Client: A helical glutamate on my target, a YCII-related domain-containing protein from Devosia sp., faces a histidine and an arginine of my nanobody.

Target: MRWIAIFTNKVNTQKLREAHLQAHLEYFSAQTKITLAGSTTPHGSSASNGGVWVIKDASYEEALKICEDDPFFIAGLRQRIDLFEYKVAPKFENAV

Starting nanobody: QVQLVESGGGLVQAGGSLRLSCAASGYTSSIHRVGWFRQAPGKEREGVAAMRLSDGSTLYADSVKGRFTISRDKGKNTVYLQMDSLKPEDTATYYCAAYLFYHGTILGPHWGQGTQVTVSS

Backbone model:
């Protein structure tokens, strides 16, 4: 089953993010079930406000655990995580 | 709708111990994860220890591993942080945090007011 995780960061946390960025990168690089990972930045800002992961071949509980074990989440960076089942249009099935 | 009240902070000499408590009240059935954060003057608030309530699994910041222990009293909706071998660098305001879970969304942290821990050298 495929999931999309949408992360919303707390405001004014760029220094906290920088402090944990290396651990975060190492964490998700080791997660074979994460098939897409990226950060978001509001237009006109230099600071990330969150990110998105796509997680494949996972149960809901497994996908939730993957999100909660992220150093960014553990450090308290995420204000909100939305974890939804994600159905992909057939043309894009191999892209995510 | 969830209230968190910390207690147990104080002044302690280096090498000493303290136990922090966090009592949860209100709509506590949605609590999925609890944790302790700390904030030293001039620094960002950062995670110290956390527990997932569904399976009891725990995580610790590297700086406190082997010295701090998070635990829970299921009957009292209370979470503890046992802090041993305290160092001056552990001096901070400690906050209890709860994360709520609702229909595929994790929301939080919901904060307590904080309790001061001061470790003298």
């Amino acid at each position: 089953m495929r999931w999309i995780a949408i992360f919303t960061n707390k405001v004014n946390t760029q220094k906290l993010r920088e402090a944990h960025l290396q651990a975060h990168l190492e964490y998700f690089s080791a997660q074979t079930k994460i098939t897409l990972a990226g950060s978001t930045t509001p237009h006109g800002s230099s600071a990330s406000n969150g990110g998105v992961w796509v997680i494949k071949d996972a149960s809901y509980e497994e996908a939730l655990k993957i999100c909660e074990d992220d150093p960014f989440f553990i450090a308290g960076l995420r204000q909100r995580i939305d974890l939804f089942e994600y159905k992909v249009a057939p043309k894009f099935e191999n892209a995510v | 709708q969830v209230q968190l009240v910390e207690s147990g902070g104080g002044l302690v000499q280096a090498g000493g111990s303290l136990r922090l408590s966090c009592a949860a009240s209100g709509y506590t059935s949605s609590i999925h994860r609890v944790g302790w954060f700390r904030q030293a003057p001039g620094k960002e608030r950062e995670g110290v220890a956390a527990m997932r309530l569904s399976d009891g699994s725990t995580l610790y910041a590297d700086s406190v591993k082997g010295r701090f222990t998070i635990s829970r009293d299921k009957g009292k909706n209370t979470v503890y942080l046992q802090m041993d071998s305290l160092k001056p660098e552990d001096t901070a305001t400690y906050y209890c945090a709860a994360y709520l879970f609702y229909h595929g969304t994790i929301l939080g942290p919901h904060w307590g007011q904080g309790t001061q821990v001061t470790v003298s050298s």

Consultant: Every structure and effect here is predicted, and none rests on measurement. Numbering runs sequentially along each chain, without an antibody scheme.

Client: I start with F101L, I106L and L107Y in CDR3. Phe101 touches target Tyr60, and Leu107 target Arg80. Ile106 sits among target Leu64, Glu68, Phe73 and Ile81, pairing backbones with Ile81. Can I order these without losing binding?

Consultant: Yes, predicted binding improves, making this candidate the reference to build on. Leu101 only grazes target Tyr60 and Leu64, Leu106 keeps the old partners except Leu64, and Tyr107 lies against Arg80. Binder His32 now reaches Leu64, and binder Arg33 gains a salt bridge to Glu68. Those gains may explain it, though no single mutation can be credited.

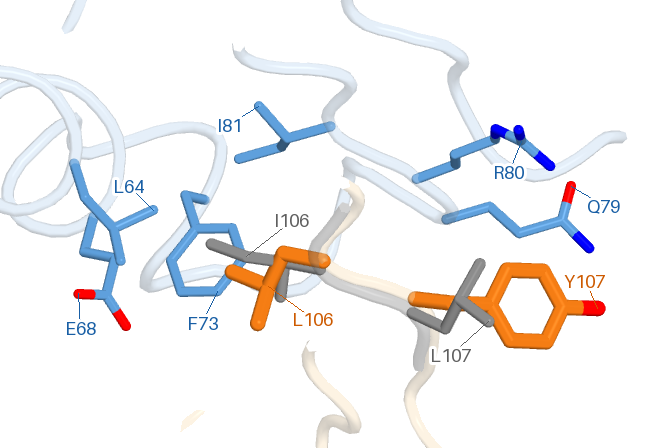
I106L and L107Y near target Phe73, Arg80 and Ile81, with old side chains gray, new ones orange and target residues blue. Dashes in these pictures mark polar contacts in a single prediction; a bond that most other predictions lack is treated as absent in the text.

Client: Tyr99 rests on target Phe73, while Pro109 brushes target Lys10 and Arg78. Do Y99Q and P109W, both in CDR3, damage binding?

Consultant: They don't; modelled binding improves greatly, and this becomes the reference. Gln99 still touches Phe73 and hydrogen-bonds to its backbone, while Trp109 bonds to the backbone of target Ile74. Binder Arg33 leaves Phe73, adding a salt bridge to target Asp69 and a hydrogen bond to Glu68's backbone. Both new side chains carry NH donors, which probably suit exposed carbonyls there.

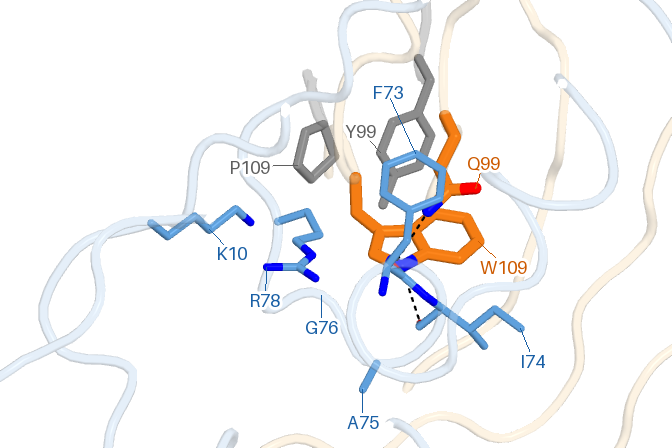
Y99Q and P109W near target Phe73 and Ile74.

Client: Arg33 in CDR1 pairs with target Glu68 and Asp69, and Leu106 now contacts target Leu64, Glu68, Phe73 and Ile81. How do R33Y and L106I affect complex formation?

Consultant: It is predicted to be strongly disfavoured, so the reference stays. No reliable pose emerges. The starting design accommodates isoleucine, so I suspect the lost positive charge.

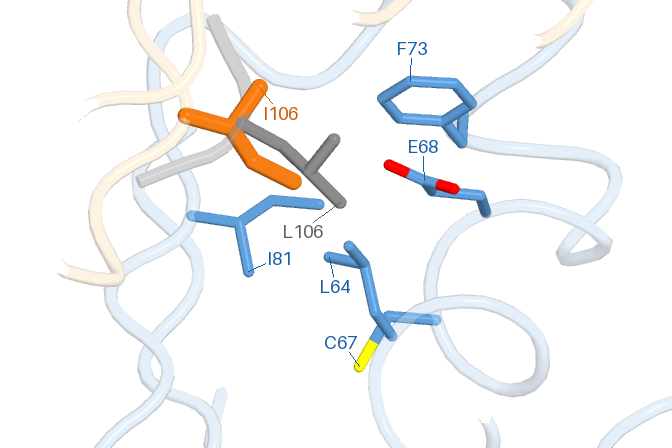
L106I near target Leu64, Phe73 and Ile81.

Client: In CDR2, Arg52 salt-bridges target Glu68 beside Lys65, and Asp55 has no lasting contact. Gly108 pairs backbones with target Gln79. Do R52Y, D55N and G108S weaken or strengthen association?

Consultant: They weaken it sharply in the prediction. Tyr52 hydrogen-bonds to Glu68, Asn55 stays free, and Ser108 keeps the backbone bond while leaning on Gln79. However, binder positions 33 and 52 both lose their salt bridges to Glu68, the likely cost.

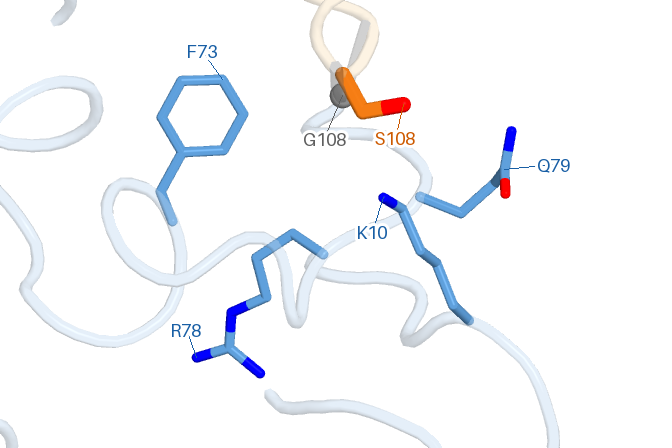
G108S near target Arg78 and Gln79.

Client: Do D55Q, G104R and G108D leave binding intact? Asp55 is free, and the two glycines pair backbones with target Leu83 and Gln79.

Consultant: No, computed binding is badly impaired. Both backbone bonds survive, Gln55 stays free, Arg104 reaches target Tyr60, and Asp108 salt-bridges target Lys10. These contacts don't explain the loss; perhaps the loop needs glycine's conformational freedom.

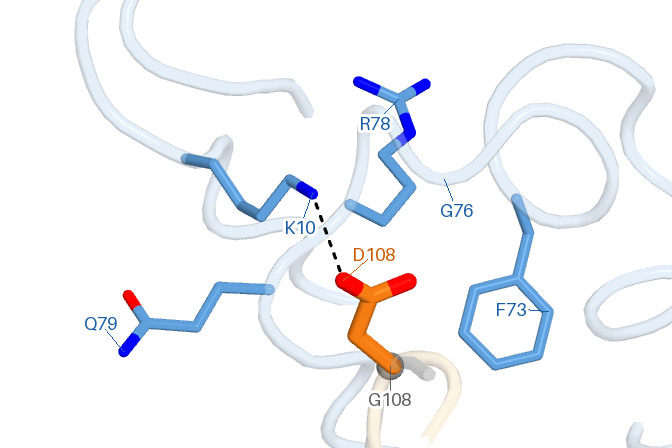
G108D near target Lys10, Gly76 and Gln79.

Client: Ser29 in CDR1 has no stable partner, and Gln99 bonds to target Phe73. After S29D and Q99Y, does the nanobody bind more or less avidly?

Consultant: Far less avidly, the model suggests. Asp29 finds no partner. Tyr99 still touches Phe73 but hydrogen-bonds to target Glu68 instead, and binder Trp109 loses its bond to target Ile74. The ring may crowd a space that suits glutamine.

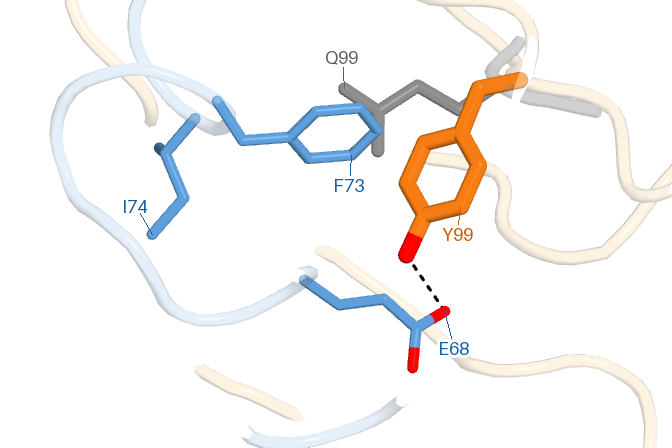
Q99Y near target Glu68, Phe73 and Ile74.

Client: Can I safely order Q99W with Y107N? Gln99 holds that Phe73 bond, and Tyr107 now only skims target Phe73, Gln79 and Arg80.

Consultant: No, binding is expected to drop steeply, and the nanobody has no convincing placement. Tryptophan may be too bulky to replace glutamine, though Y107N could contribute.

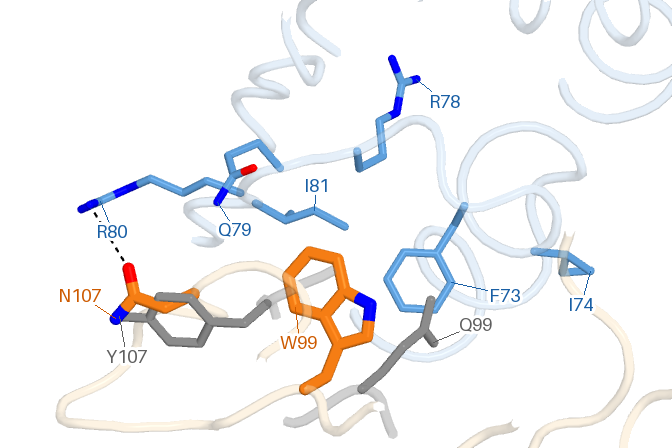
Q99W and Y107N near target Phe73 and Arg80.

Client: Assess whether R33H and D55T damage binding. Arg33 bridges target Glu68 and Asp69, while Asp55 remains unengaged.

Consultant: They do; predicted binding suffers severely, leaving no dependable complex to inspect. Histidine is shorter and mostly neutral, so it probably cannot serve both acids.

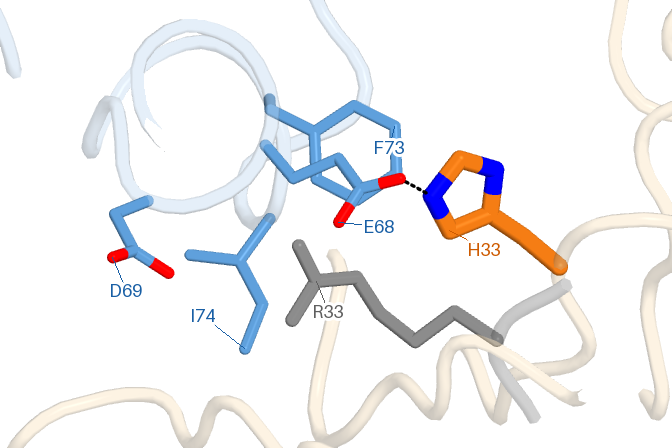
R33H near target Glu68 and Asp69.

Client: His32 in CDR1 hydrogen-bonds to target Glu68. Thr105 touches target Arg80 and bonds to Asp82, and Leu106 fills the patch around target Phe73. What do H32L, T105W and L106V do to complex formation?

Consultant: It is predicted to be heavily disfavoured. Leu32 touches target Leu64 and Glu68, and Trp105 shifts to target Phe84, but both hydrogen bonds vanish. Val106 falls short of Leu64 and Glu68, and binder Arg33 loses its Glu68 salt bridge. Lost polar bonds and looser packing plausibly add up.

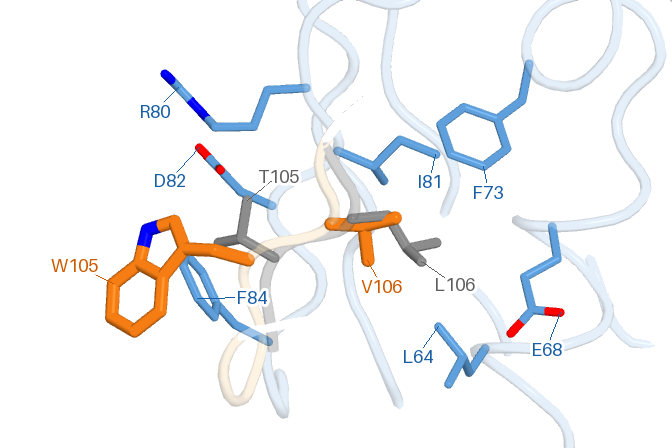
L106V and T105W near target Phe73, Ile81, Asp82 and Phe84.

Client: Do R52K, T105V and L106T weaken or strengthen association? The current residues engage target Glu68, Asp82 and the Phe73 patch, respectively.

Consultant: They greatly weaken modelled association, and the pose is uncertain. Valine lacks threonine's hydroxyl, Thr106 brings polarity to a largely nonpolar patch, and lysine keeps arginine's charge without its geometry. Any of these might matter.

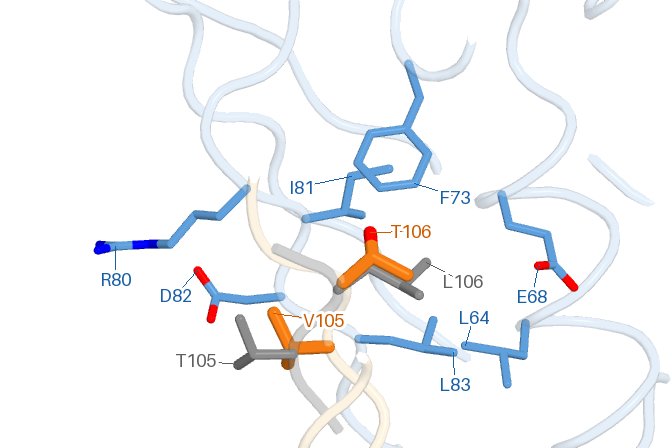
L106T and T105V laid onto the earlier design's pose, near target Phe73, Ile81 and Asp82.

Client: Leu59 in CDR2 rests on target Ile74, Leu101 now rests on target Leu64, and Gly108 pairs with target Gln79. Do L59D, L101P and G108A leave binding intact?

Consultant: No, the prediction is much worse, with no trustworthy arrangement. A charge beside Ile74 could be costly, and proline and alanine may restrict CDR3's shape.

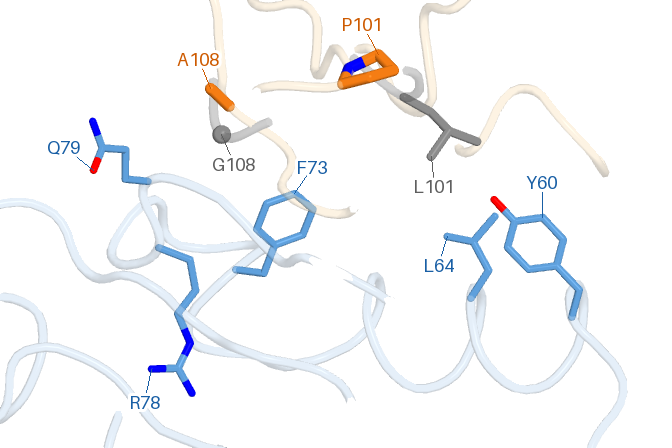
G108A and L101P laid onto the earlier design's pose, near target Leu64 and Gln79.

Client: Tyr107 lightly touches the target around Arg80, next to Gly108's backbone bond. After Y107S and G108N, is binding more or less avid?

Consultant: Much less avid, by prediction, and no clear pose remains. Every candidate so far that replaces Gly108 fares poorly, suggesting a preference for glycine, although other mutations always accompany it.

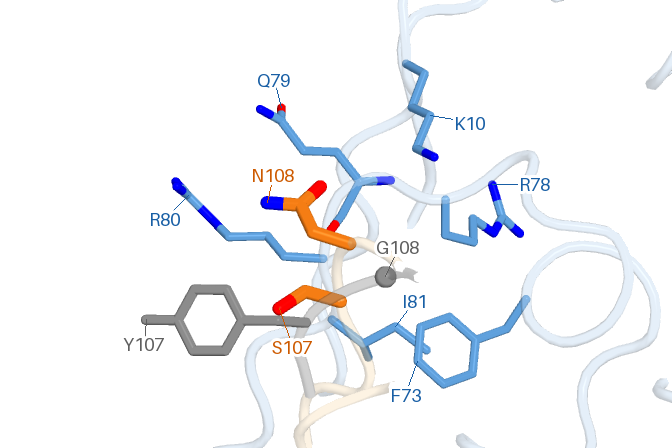
G108N and Y107S laid onto the earlier design's pose, near target Gln79 and Arg80.

Client: Neither Ser54 in CDR2 nor Tyr102 in CDR3 consistently touches the target. Can I order S54I and Y102I without worry?

Consultant: Yes, binding is expected to improve, and this candidate becomes the reference. Neither isoleucine makes a lasting contact, so the interface doesn't explain the gain. An effect on loop shape is possible.

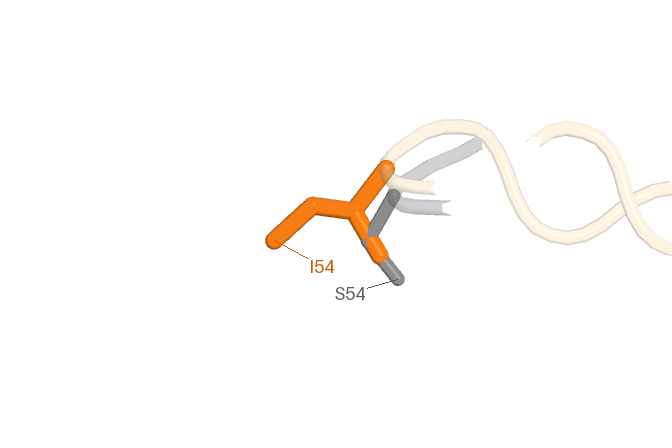
S54I, with no target residue close enough to draw.

Client: Leu101 and Leu106 both touch target Leu64, and Leu106 also meets target Glu68, Phe73 and Ile81. Do L101D and L106K damage binding?

Consultant: They do; computed binding suffers greatly, and no credible pose appears. Burying charges against nonpolar side chains probably costs more than nearby Glu68 could repay.

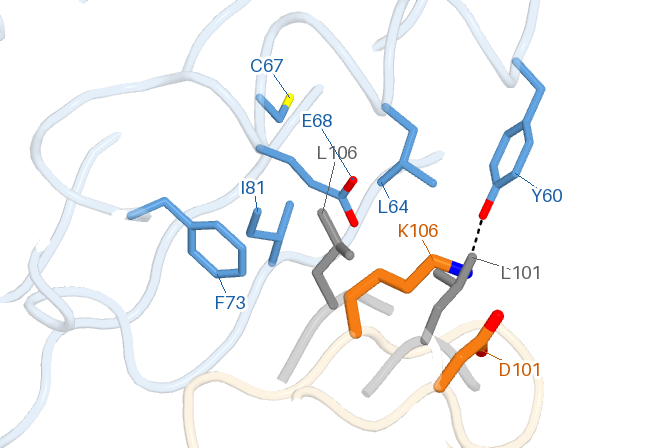
L106K and L101D near target Leu64, Glu68 and Phe73.

Client: Arg33 and Arg52 salt-bridge target Glu68, Arg33 also holds target Asp69, and Leu59 touches target Ile74. Predict complex formation with R33N, R52L and L59F.

Consultant: It is predicted to be strongly disfavoured. Asn33 hydrogen-bonds to Glu68, Leu52 hardly reaches the target, and Phe59 stays on Ile74. Binder Ile54 gains target Glu61 and Leu64, but binder Gln99 loses its hydrogen bond. The missing salt bridges are the likeliest cause.

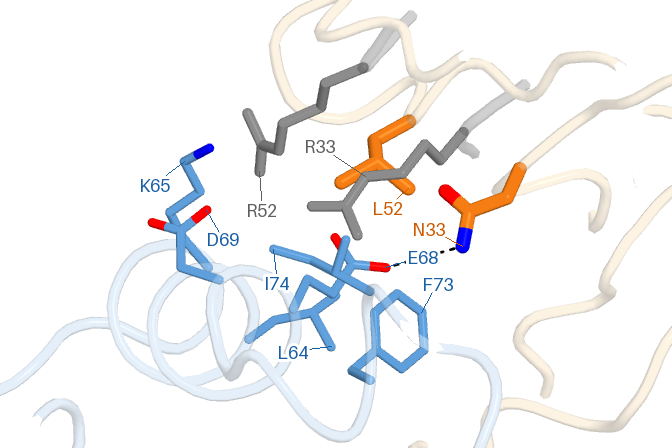
R33N and R52L near target Lys65, Glu68 and Asp69.

Client: Gln99 and Trp109 bond to the target backbone at Phe73 and Ile74. Do Q99Y and W109P weaken or strengthen association?

Consultant: Restoring these starting residues greatly weakens predicted association. Tyr99 still touches Phe73 and Pro109 merely brushes the target, but both hydrogen bonds disappear, as does binder Arg33's bridge to target Asp69. This supports the pair without separating their contributions.

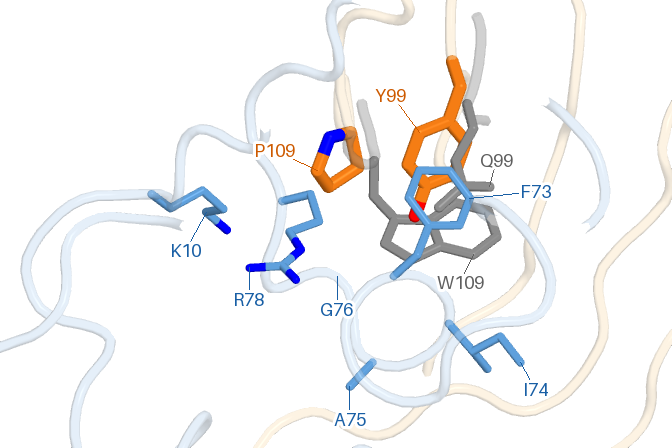
W109P and Q99Y near target Phe73 and Ile74.

Client: Which candidate is best overall?

Consultant: The one carrying S54I, Y99Q, F101L, Y102I, I106L, L107Y and P109W. It is predicted to bind far better than the start, with a confidently modelled interface.

Final nanobody: QVQLVESGGGLVQAGGSLRLSCAASGYTSSIHRVGWFRQAPGKEREGVAAMRLIDGSTLYADSVKGRFTISRDKGKNTVYLQMDSLKPEDTATYYCAAQLLIHGTLYGWHWGQGTQVTVSS

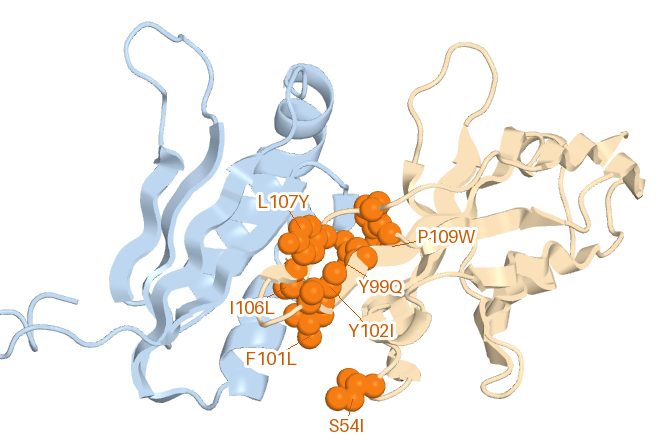
The final complex, with the target pale blue, the binder pale orange and side chains that differ from the start as orange spheres.

Client: What does this target want from a binder?

Consultant: The predictions favour a CDR3 whose backbone at 104, 106 and 108 pairs with target Leu83, Ile81 and Gln79. Along it they favour glycines at 104 and 108, Thr105's hydroxyl for target Asp82, and Leu106 against the target's Leu64, Phe73 and Ile81.

Around that strand, binder Arg33, Arg52 and His32 supply charge and hydrogen bonds to target Glu68, with Arg33 also reaching Asp69. Binder Gln99 and Trp109 offer donors to the target backbone, and binder Leu59 and Leu101 cover nonpolar spots.

The predictions argue against removing those arginines or glycines, putting an aromatic ring at 99, or making those leucines polar or charged. Because the mutations come in groups, each single-position preference remains an inference.